Minibinder variants against the response regulator NasT from Butyrivibrio

NasT from Butyrivibrio is a bacterial response regulator, and the sequence used here may be only one domain of the protein. The binder is a 71-residue minibinder whose two helices contact the target. Everything below, structures and outcomes alike, comes from computation; nothing here has been measured in an assay, and whether any of these designs really binds is unknown.

Target sequence: MANVVVAFAKDTDSGNFKNILVRRGFNVAAVCNSGAQALTAMENLGNGVIVCGYRLGDMICEELAADLPSYFQMLLIASPSKLEEVDLPENVISLQTPLQTDVLVSTLNMMLEGVSRKRRKSRENNKRERTEKEKETIRKAKELLMERHKMTEPEAHHYLQKCSMDSGTGIVEAAEMIISLNSV
Starting design: SAEEIRRLRAIRRYANRRMLRLYRELKAIRRRAGGDLSADDRRQIAEIKQEMQEYDDLYFASFRALEALEQ

A model of the two together, with the target as the first chain:
Amino acid sequence: MANVVVAFAKDTDSGNFKNILVRRGFNVAAVCNSGAQALTAMENLGNGVIVCGYRLGDMICEELAADLPSYFQMLLIASPSKLEEVDLPENVISLQTPLQTDVLVSTLNMMLEGVSRKRRKSRENNKRERTEKEKETIRKAKELLMERHKMTEPEAHHYLQKCSMDSGTGIVEAAEMIISLNSV
Amino acid sequence: SAEEIRRLRAIRRYANRRMLRLYRELKAIRRRAGGDLSADDRRQIAEIKQEMQEYDDLYFASFRALEALEQ
Repeated sequence: MANVVVAFAKDTDSGNFKNILVRRGFNVAAVCNSGAQALTAMENLGNGVIVCGYRLGDMICEELAADLPSYFQMLLIASPSKLEEVDLPENVISLQTPLQTDVLVSTLNMMLEGVSRKRRKSRENNKRERTEKEKETIRKAKELLMERHKMTEPEAHHYLQKCSMDSGTGIVEAAEMIISLNSV
Repeated sequence: SAEEIRRLRAIRRYANRRMLRLYRELKAIRRRAGGDLSADDRRQIAEIKQEMQEYDDLYFASFRALEALEQ
């Protein structure tokens, strides 16, 4: 489940938003009153939405938005007059005060679903690329074993499995070791 | 005999673990050098690879001896 970070300069505002969101079933993973604190929390969490006000103790929303981690979006809560003063990037959605709770909840749900889909797609791509590289590494090691030790391909595969078992490592690291021995 | 098989398996495992330790030392040298290997780094890598080769030969010999006994 994606994380919600709540960040407002006043502790009472942060507490109020936390209580509203927790009551509605959101995972409020951090409550902050500074941009630096919020950035550290978001980096540790990996993905989610920050619900924040216009100004924090150490920075304004535009500065925070510029440094948002890749899988975080911002939901900015501010008065109409404050919203007229800002030029917000694409990763920021704003809601003006006075705020209806149902609008907050529906907007936040939509944003969290979007972030989760993006995170899943990125992880699937990284896993696929890693798997292809691992297959190539194993193949290269088998070819070296076949040449060096005069093995058939099944014998080279069996040899690598024994190396992996004997060392207590995965077959990929065993293959990397064989490759390093036979490389320049 | 069962005792000889156990002894050969121990030798095989020992040789492989020594190779792995040496491999990890080799990786550490390359990581510290960041692709800019000094003459001293190159000498260390060559010594490590030679020692790895000795353990690879021992591993292969014990692997083949075990296959012959386990047929």

The site lies near the C-terminal end of the target. It is built mostly from helices, with short loops at Lys150 and Met151, at Thr169, and at Asn182 and Ser183. Its surface is mixed. Tyr159, Met177, Ile178 and Leu181 offer nonpolar or aromatic area, Glu155, Asp166, Glu173 and Glu176 carry negative charge, and Arg148 and Lys162 carry positive charge.

In the starting design, binder helix 1 places Arg12 and Arg13 by target Asp166, Asn16 by Cys163, and Leu20, Tyr23 and Arg24 around Glu173 and Met177. Binder helix 2 places Asp56 and Asp57 by target Arg148, Tyr59 by Cys163 and Asp166, and Phe60 and Phe63 against Tyr159. Each variant below is compared with the working design, meaning the best design so far.

1. The first variant carries two substitutions in binder helix 1, Arg12 to Tyr and Arg13 to His. It is predicted to bind worse than the starting design, which remains the working design. Before the change, Arg12 forms a salt bridge with target Asp166 while sitting close to the like-charged Lys162, and Arg13 also rests against Asp166. The model of the variant is too uncertain for its new contacts to be read, so they cannot explain the result or separate the two substitutions.

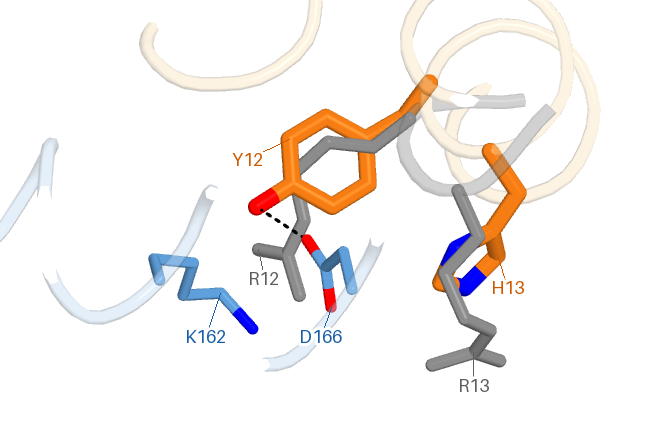
Arg12 to Tyr and Arg13 to His, with target residues Lys162 and Asp166; old side chains are gray, new ones orange and target residues blue. Each close-up shows one of several predicted models, with close polar atoms joined by dashes; the text counts only contacts that most of the models share.

2. The next variant combines Tyr23 to Phe in helix 1 with Gln44 to Arg in helix 2. It is predicted to improve binding and becomes the working design. Tyr23 lies against target Glu176, Met177 and Ser180; Phe23 keeps all three contacts and adds Glu173. Residue 44 has no lasting target contact before or after. The aromatic ring may be what matters at position 23, since the lost hydroxyl had no hydrogen bond to the target, but the two substitutions are not tested apart.

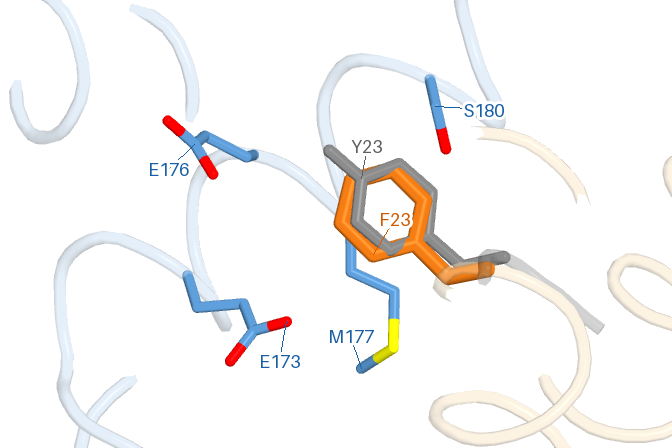
Tyr23 to Phe, with target residues Glu173, Glu176, Met177 and Ser180.

3. Here Phe60 in helix 2 is changed to Thr. The substitution is predicted to impair binding, and the working design stands. Phe60 fills space against target His149, Met151 and Tyr159. Thr60 gains a hydrogen bond to His149 and still touches it, but loses Met151 and Tyr159. Nearby contacts also shift: the hydrogen bond from binder Asn16 moves from the backbone of target Cys163 to that of Ser167. A likely reason is that the small Thr cannot replace the aromatic surface of Phe.

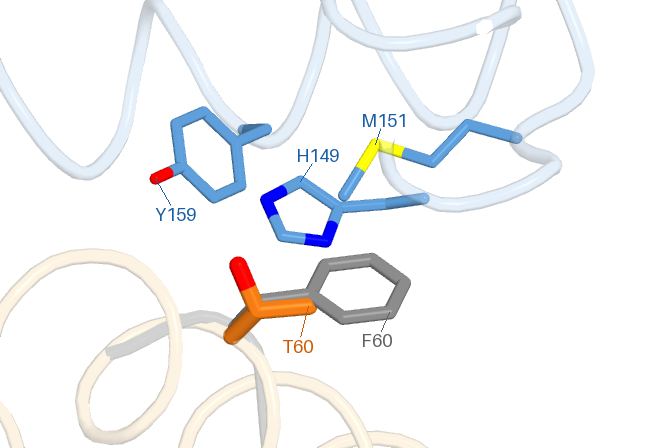
Phe60 to Thr, with the old binder laid onto the new pose and target residues His149, Met151 and Tyr159.

4. This variant changes Phe63, one helical turn beyond Phe60, to Gly. It underperforms the working design in silico and is not carried forward. Phe63 packs against target His158, Tyr159 and Lys162, whereas Gly63 has no side chain and keeps no steady contact. Losses spread to helix 1, where Arg12 gives up its salt bridge with target Asp166 and Asn16 its hydrogen bond to the backbone of Cys163. The missing aromatic bulk probably accounts for at least part of the result.

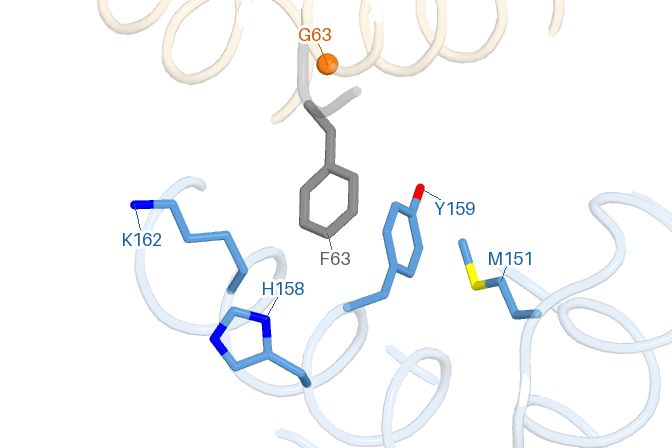
Phe63 to Gly, with target residues Met151, His158, Tyr159 and Lys162.

5. Position 12 in helix 1 is changed again, now alone, from Arg to Ile. The variant is predicted to bind worse, so Arg12 stays in the working design. Arg12 reaches both target Lys162 and Asp166 and forms a salt bridge with the latter. Ile12 still rests against Asp166 but loses the salt bridge and the contact with Lys162. Being shorter as well as uncharged, Ile may simply cover too little of what Arg covers.

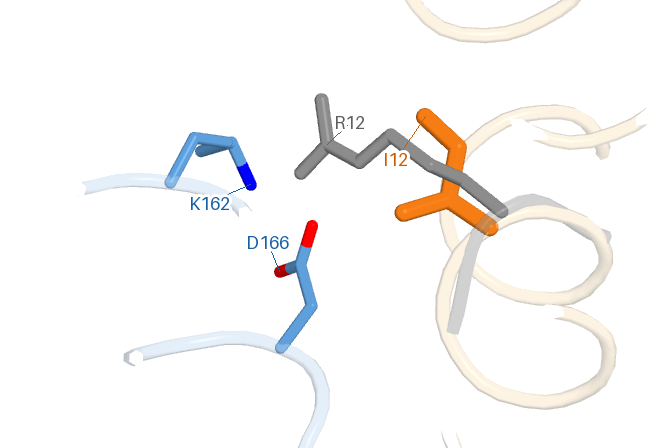
Arg12 to Ile, with target residues Lys162 and Asp166.

6. Two substitutions come together in this variant, Tyr14 to Phe in helix 1 and Asp56 to Tyr in helix 2. The predicted effect is negative, and neither is kept. Residue 14 has no steady target contact in either form. Tyr56 actually touches more of the target than Asp56 does, reaching Arg148, His149, Tyr159 and Ile178 as well as Leu181, with a hydrogen bond to His149. The contact list therefore does not explain the result; losing a negative charge near target Arg148 is one possible cost.

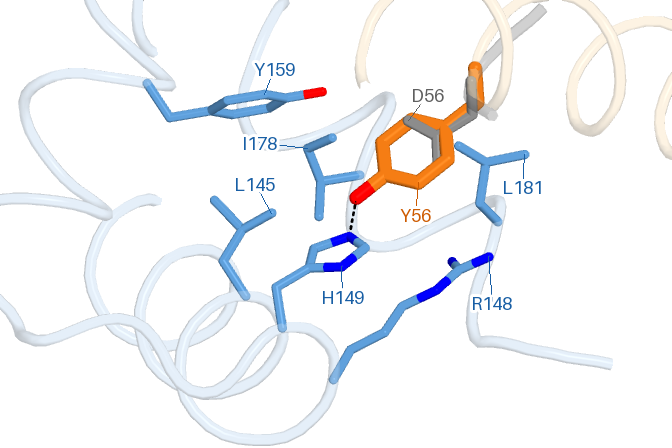
Asp56 to Tyr, with target residues Leu145, Arg148, His149, Tyr159, Ile178 and Leu181.

7. The substitution here is Arg24 to Tyr, in helix 1. It is predicted to stabilize the complex, and Tyr24 enters the working design. Arg24 forms a salt bridge with target Glu173 and a hydrogen bond to Thr169. Tyr24 drops both but makes its own hydrogen bond to Glu173 and packs against it. Elsewhere, binder Gln53 gains contacts with target Arg148, while Leu20 loses its contact with Glu173. Tyr may suit this spot because it pairs a polar hydroxyl with a broad ring.

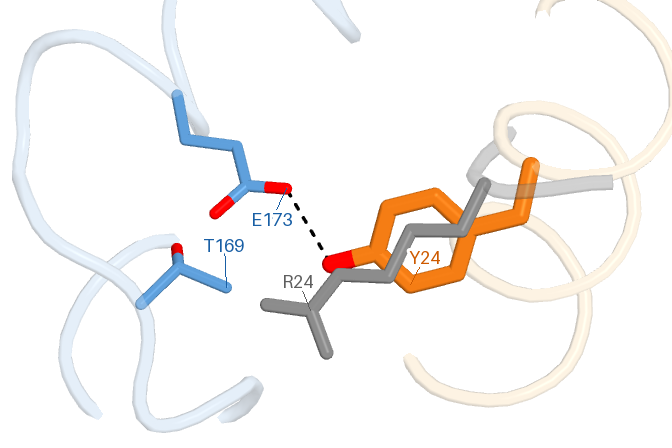
Arg24 to Tyr, with target residues Thr169 and Glu173.

8. Asp56 in helix 2 is now changed to Lys. The variant is predicted to bind far worse, and Asp56 is retained. In the current working design Asp56 forms a salt bridge with target Arg148, hydrogen-bonds to His149 and Tyr159, and rests against Leu181. Lys56 keeps only the hydrogen bond to His149 and the contact with Leu181. The reversal of charge is a plausible cause, since Lys would be repelled by Arg148 where Asp is attracted.

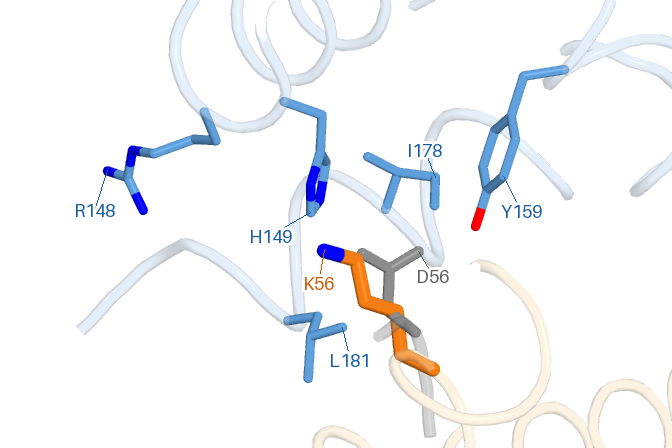
Asp56 to Lys, with target residues Arg148, His149, Tyr159, Ile178 and Leu181.

9. This variant pairs Phe23 to Met in helix 1 with Asp56 to Ser in helix 2. It is predicted to destabilize the complex by a large margin, and the working design is unchanged. Met23 still touches target Glu176 and Met177 but no longer Ser180. Ser56 keeps only Leu181, without the salt bridge to Arg148 or the hydrogen bonds to His149 and Tyr159. New contacts appear elsewhere, including a salt bridge from binder Lys27 to target Glu176. Losing the charge at position 56 may weigh heavily, though the pair is not separated.

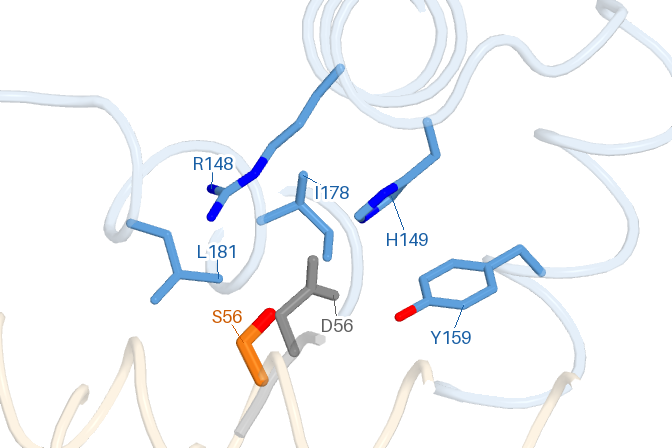
Asp56 to Ser, with target residues Arg148, His149, Tyr159, Ile178 and Leu181.

10. Asp40, near the start of helix 2, is changed to Ala. The predicted effect is neutral, and the working design keeps Asp40. Neither side chain has a steady contact with the target. The one recorded difference lies elsewhere, where binder Gln53 loses a hydrogen bond to target Asn182. A residue this far from the target would be expected to have little direct influence.

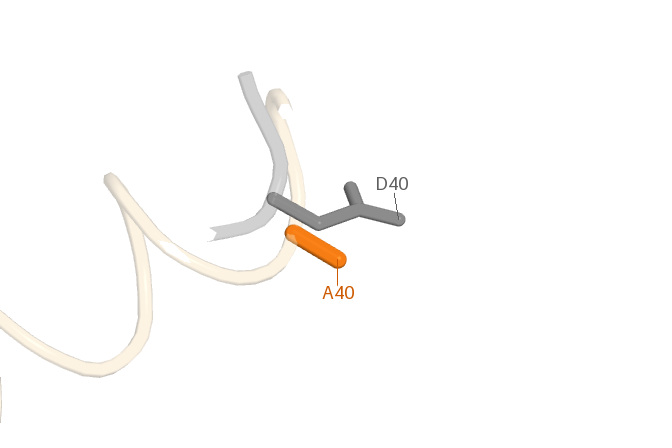
Asp40 to Ala, with no target residue close enough to be drawn.

11. In this variant Asn16, in the middle of the helix 1 contact surface, becomes Ala. It outperforms the working design in silico and replaces it. Asn16 packs against target Asp166 and Ser167 and hydrogen-bonds to the backbone of Ser167. Ala16 loses that hydrogen bond but keeps both packing contacts. Around it, binder Arg17 now touches Ser167 and Phe63 touches Met151. One reading is that a small nonpolar residue fits here without the cost of burying a polar side chain.

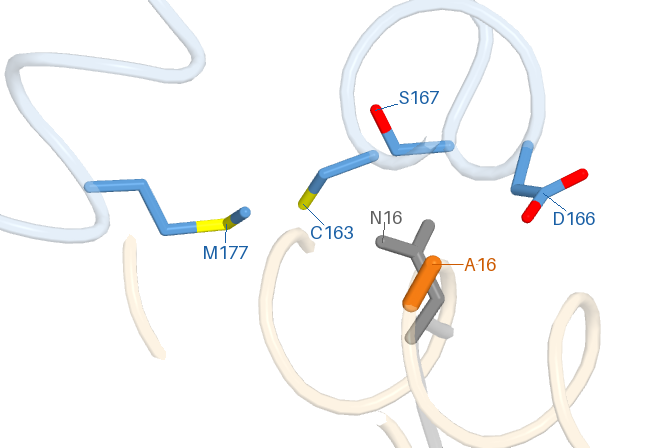
Asn16 to Ala, with target residues Cys163, Asp166, Ser167 and Met177.

12. Two neighboring contact positions change together, Arg12 to Met in helix 1 and Tyr59 to Phe in helix 2. The variant is predicted to bind better and becomes the working design. Met12 gives up the salt bridge with target Asp166 and packs on Lys162 instead. Phe59 keeps Tyr159, Cys163, Asp166 and Lys162 in contact but loses the hydrogen bonds of Tyr59 to Asp166 and to the backbone of Lys162 and Cys163. The gain may come from nonpolar side chains that need no polar partners, but which substitution contributes it is unresolved.

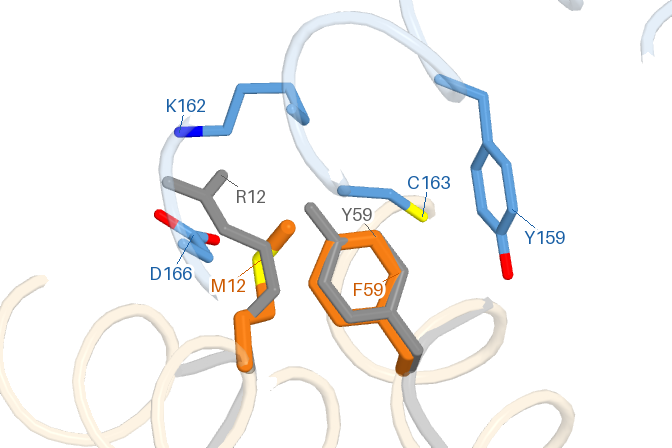
Tyr59 to Phe and Arg12 to Met, with target residues Tyr159, Lys162, Cys163 and Asp166.

13. Lys27, toward the end of the helix 1 contact surface, is changed to Leu. Predicted binding is essentially unchanged, and Lys27 stays. Lys27 forms a salt bridge with target Glu173, while Leu27 has no steady target contact. Binder Arg17 also loses its contact with Ser167. The salt bridge thus appears to add little in the prediction, perhaps because water offers both charges a good alternative.

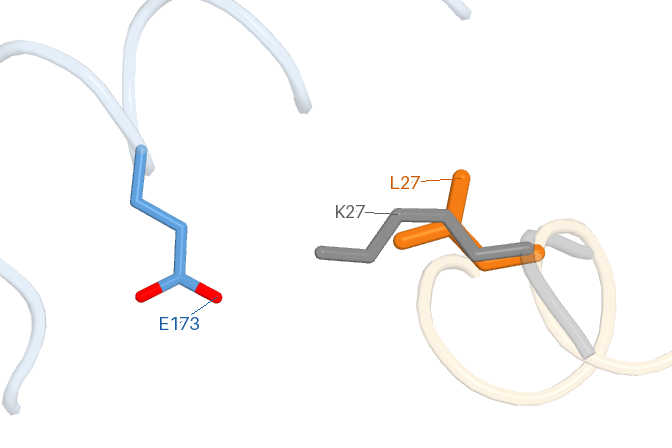
Lys27 to Leu, with target residue Glu173.

14. Near the end of helix 2, Glu67 is changed to Gln. The variant performs on a par with the working design in silico, which is left as it is. Glu67 has no steady target contact, and Gln67 makes only a slight one with target Glu155. Removing a negative charge near Glu155 might have been expected to help, but so weak a contact gives it little scope.

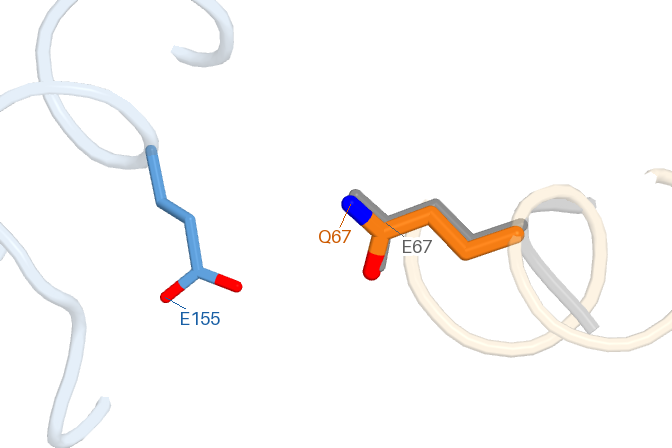
Glu67 to Gln, with target residue Glu155.

15. Arg32 to Ala, at the end of helix 1, is combined with Arg64 to Lys in helix 2. No real change in binding is predicted, and neither substitution is adopted. Residue 32 has no steady contact with the target in either form. Arg64 forms a salt bridge with target Glu155; Lys64 keeps the positive charge but makes only a marginal contact, while binder Glu67 comes near the like-charged Glu155. The salt bridge may matter little here, although a small effect of one substitution could hide one from the other.

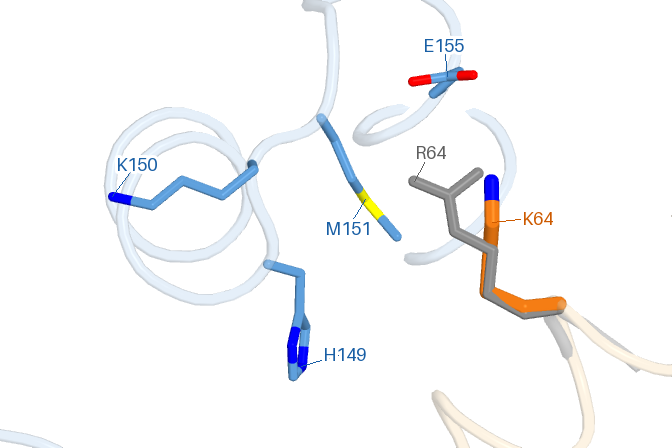
Arg64 to Lys, with target residues His149, Lys150, Met151 and Glu155.

16. The helix 2 residue Gln53 is changed to Gly. The predicted effect is again close to nil, and Gln53 remains. Its side chain packs against target Arg148 and Leu181 and hydrogen-bonds to Ser183 and to the backbone of Leu181. Gly53 loses all of this and keeps only the hydrogen bond from its own backbone to Arg148. The contacts alone would suggest a cost, so they do not explain the result; the polar side chain may gain little over its contacts with water.

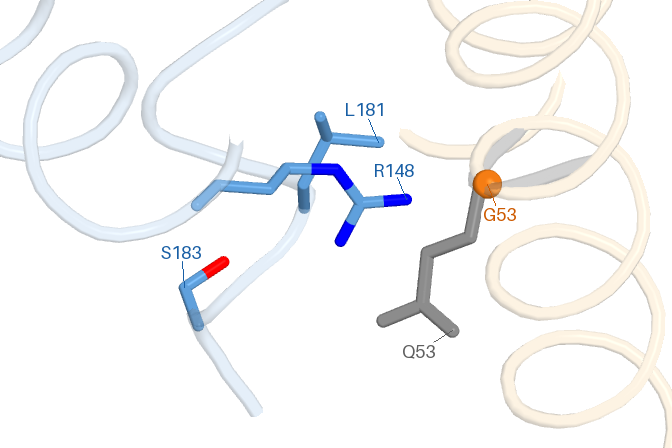
Gln53 to Gly, with target residues Arg148, Leu181 and Ser183.

17. Phe60 is changed once more, this time to Gln. The variant is predicted to bind far worse, and Phe60 is kept. Phe60 packs against target His149, Met151 and Tyr159, and its backbone hydrogen-bonds to Tyr159. Gln60 gains a hydrogen bond to His149 and still touches His149 and Tyr159, but loses Met151 and the backbone hydrogen bond. Binder Gln53 also loses several contacts. As with Thr, a polar side chain seems a poor substitute for the aromatic ring.

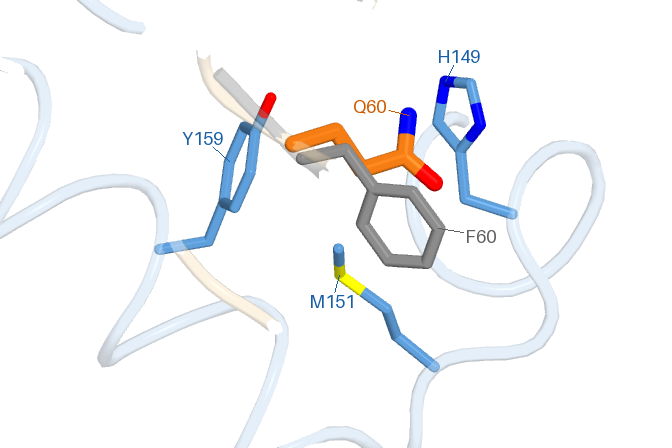
Phe60 to Gln, with target residues His149, Met151 and Tyr159.

18. Lys27 to Leu returns, now joined by Arg30 to Glu, also in helix 1. The variant is predicted to bind about as well as the working design, which is not replaced. Leu27 again loses the salt bridge with target Glu173, and residue 30 has no steady target contact as either Arg or Glu. The result fits the earlier Leu27 variant and suggests that the charge at position 30 is too far from the target to matter much.

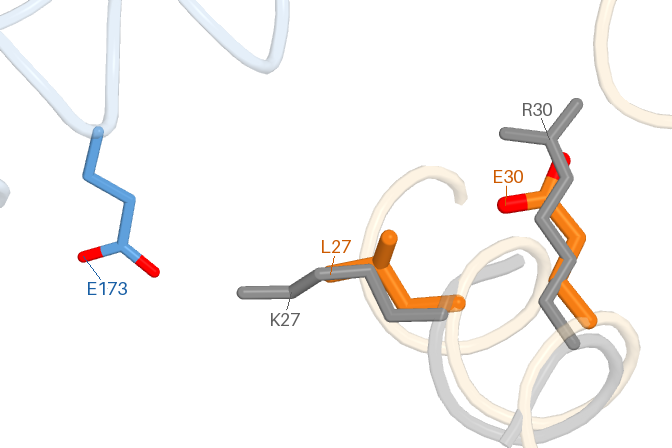
Lys27 to Leu and Arg30 to Glu, with target residue Glu173.

The overall best is therefore the design that gained Met12 and Phe59, built on the earlier changes to Phe23, Arg44, Tyr24 and Ala16. It is predicted to bind far better than the starting design, and its modelled interface is confident.

Final design: SAEEIRRLRAIMRYAARRMLRLFYELKAIRRRAGGDLSADDRRRIAEIKQEMQEYDDLFFASFRALEALEQ

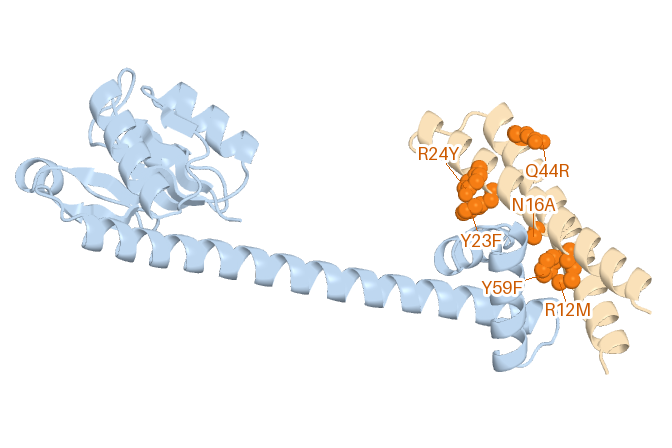
The whole final complex, with the target in pale blue, the binder in pale orange and the side chains that differ from the start as orange spheres.

What this target wants from a binder, as far as the predictions show, is an aromatic and largely nonpolar core with one well-placed negative charge. The clearest position is 60, where Phe is favored against target His149, Met151 and Tyr159; Thr and Gln both fall short despite gaining a hydrogen bond to His149. Phe63 does similar work beside Tyr159 and Lys162, though only its removal to Gly has been tried. Position 56 favors Asp, which can pair with target Arg148. Lys there is strongly disfavored, and Tyr and Ser also do worse, each alongside a second substitution.

On helix 1, the predictions favor a small Ala at position 16 and Tyr at position 24, where it meets target Glu173. Phe at position 23 and the pair of Met12 and Phe59 appear only in combined changes, so their individual worth is less certain. At position 12, Ile alone does worse than Arg, while Met does well together with Phe59, so losing the charge is not harmful in every setting.

Some contacts seem to carry little weight. The side chains of Lys27 and Gln53 can be cut back with almost no predicted effect, and so, apparently, can the salt bridge of Arg64. Changes at positions without steady contact, such as 40 and 67, also leave the prediction where it was. The predictions therefore favor protecting the aromatic surface around Tyr159 and the negative charge facing Arg148, and they advise against trading either for extra hydrogen bonds or a longer list of contacts.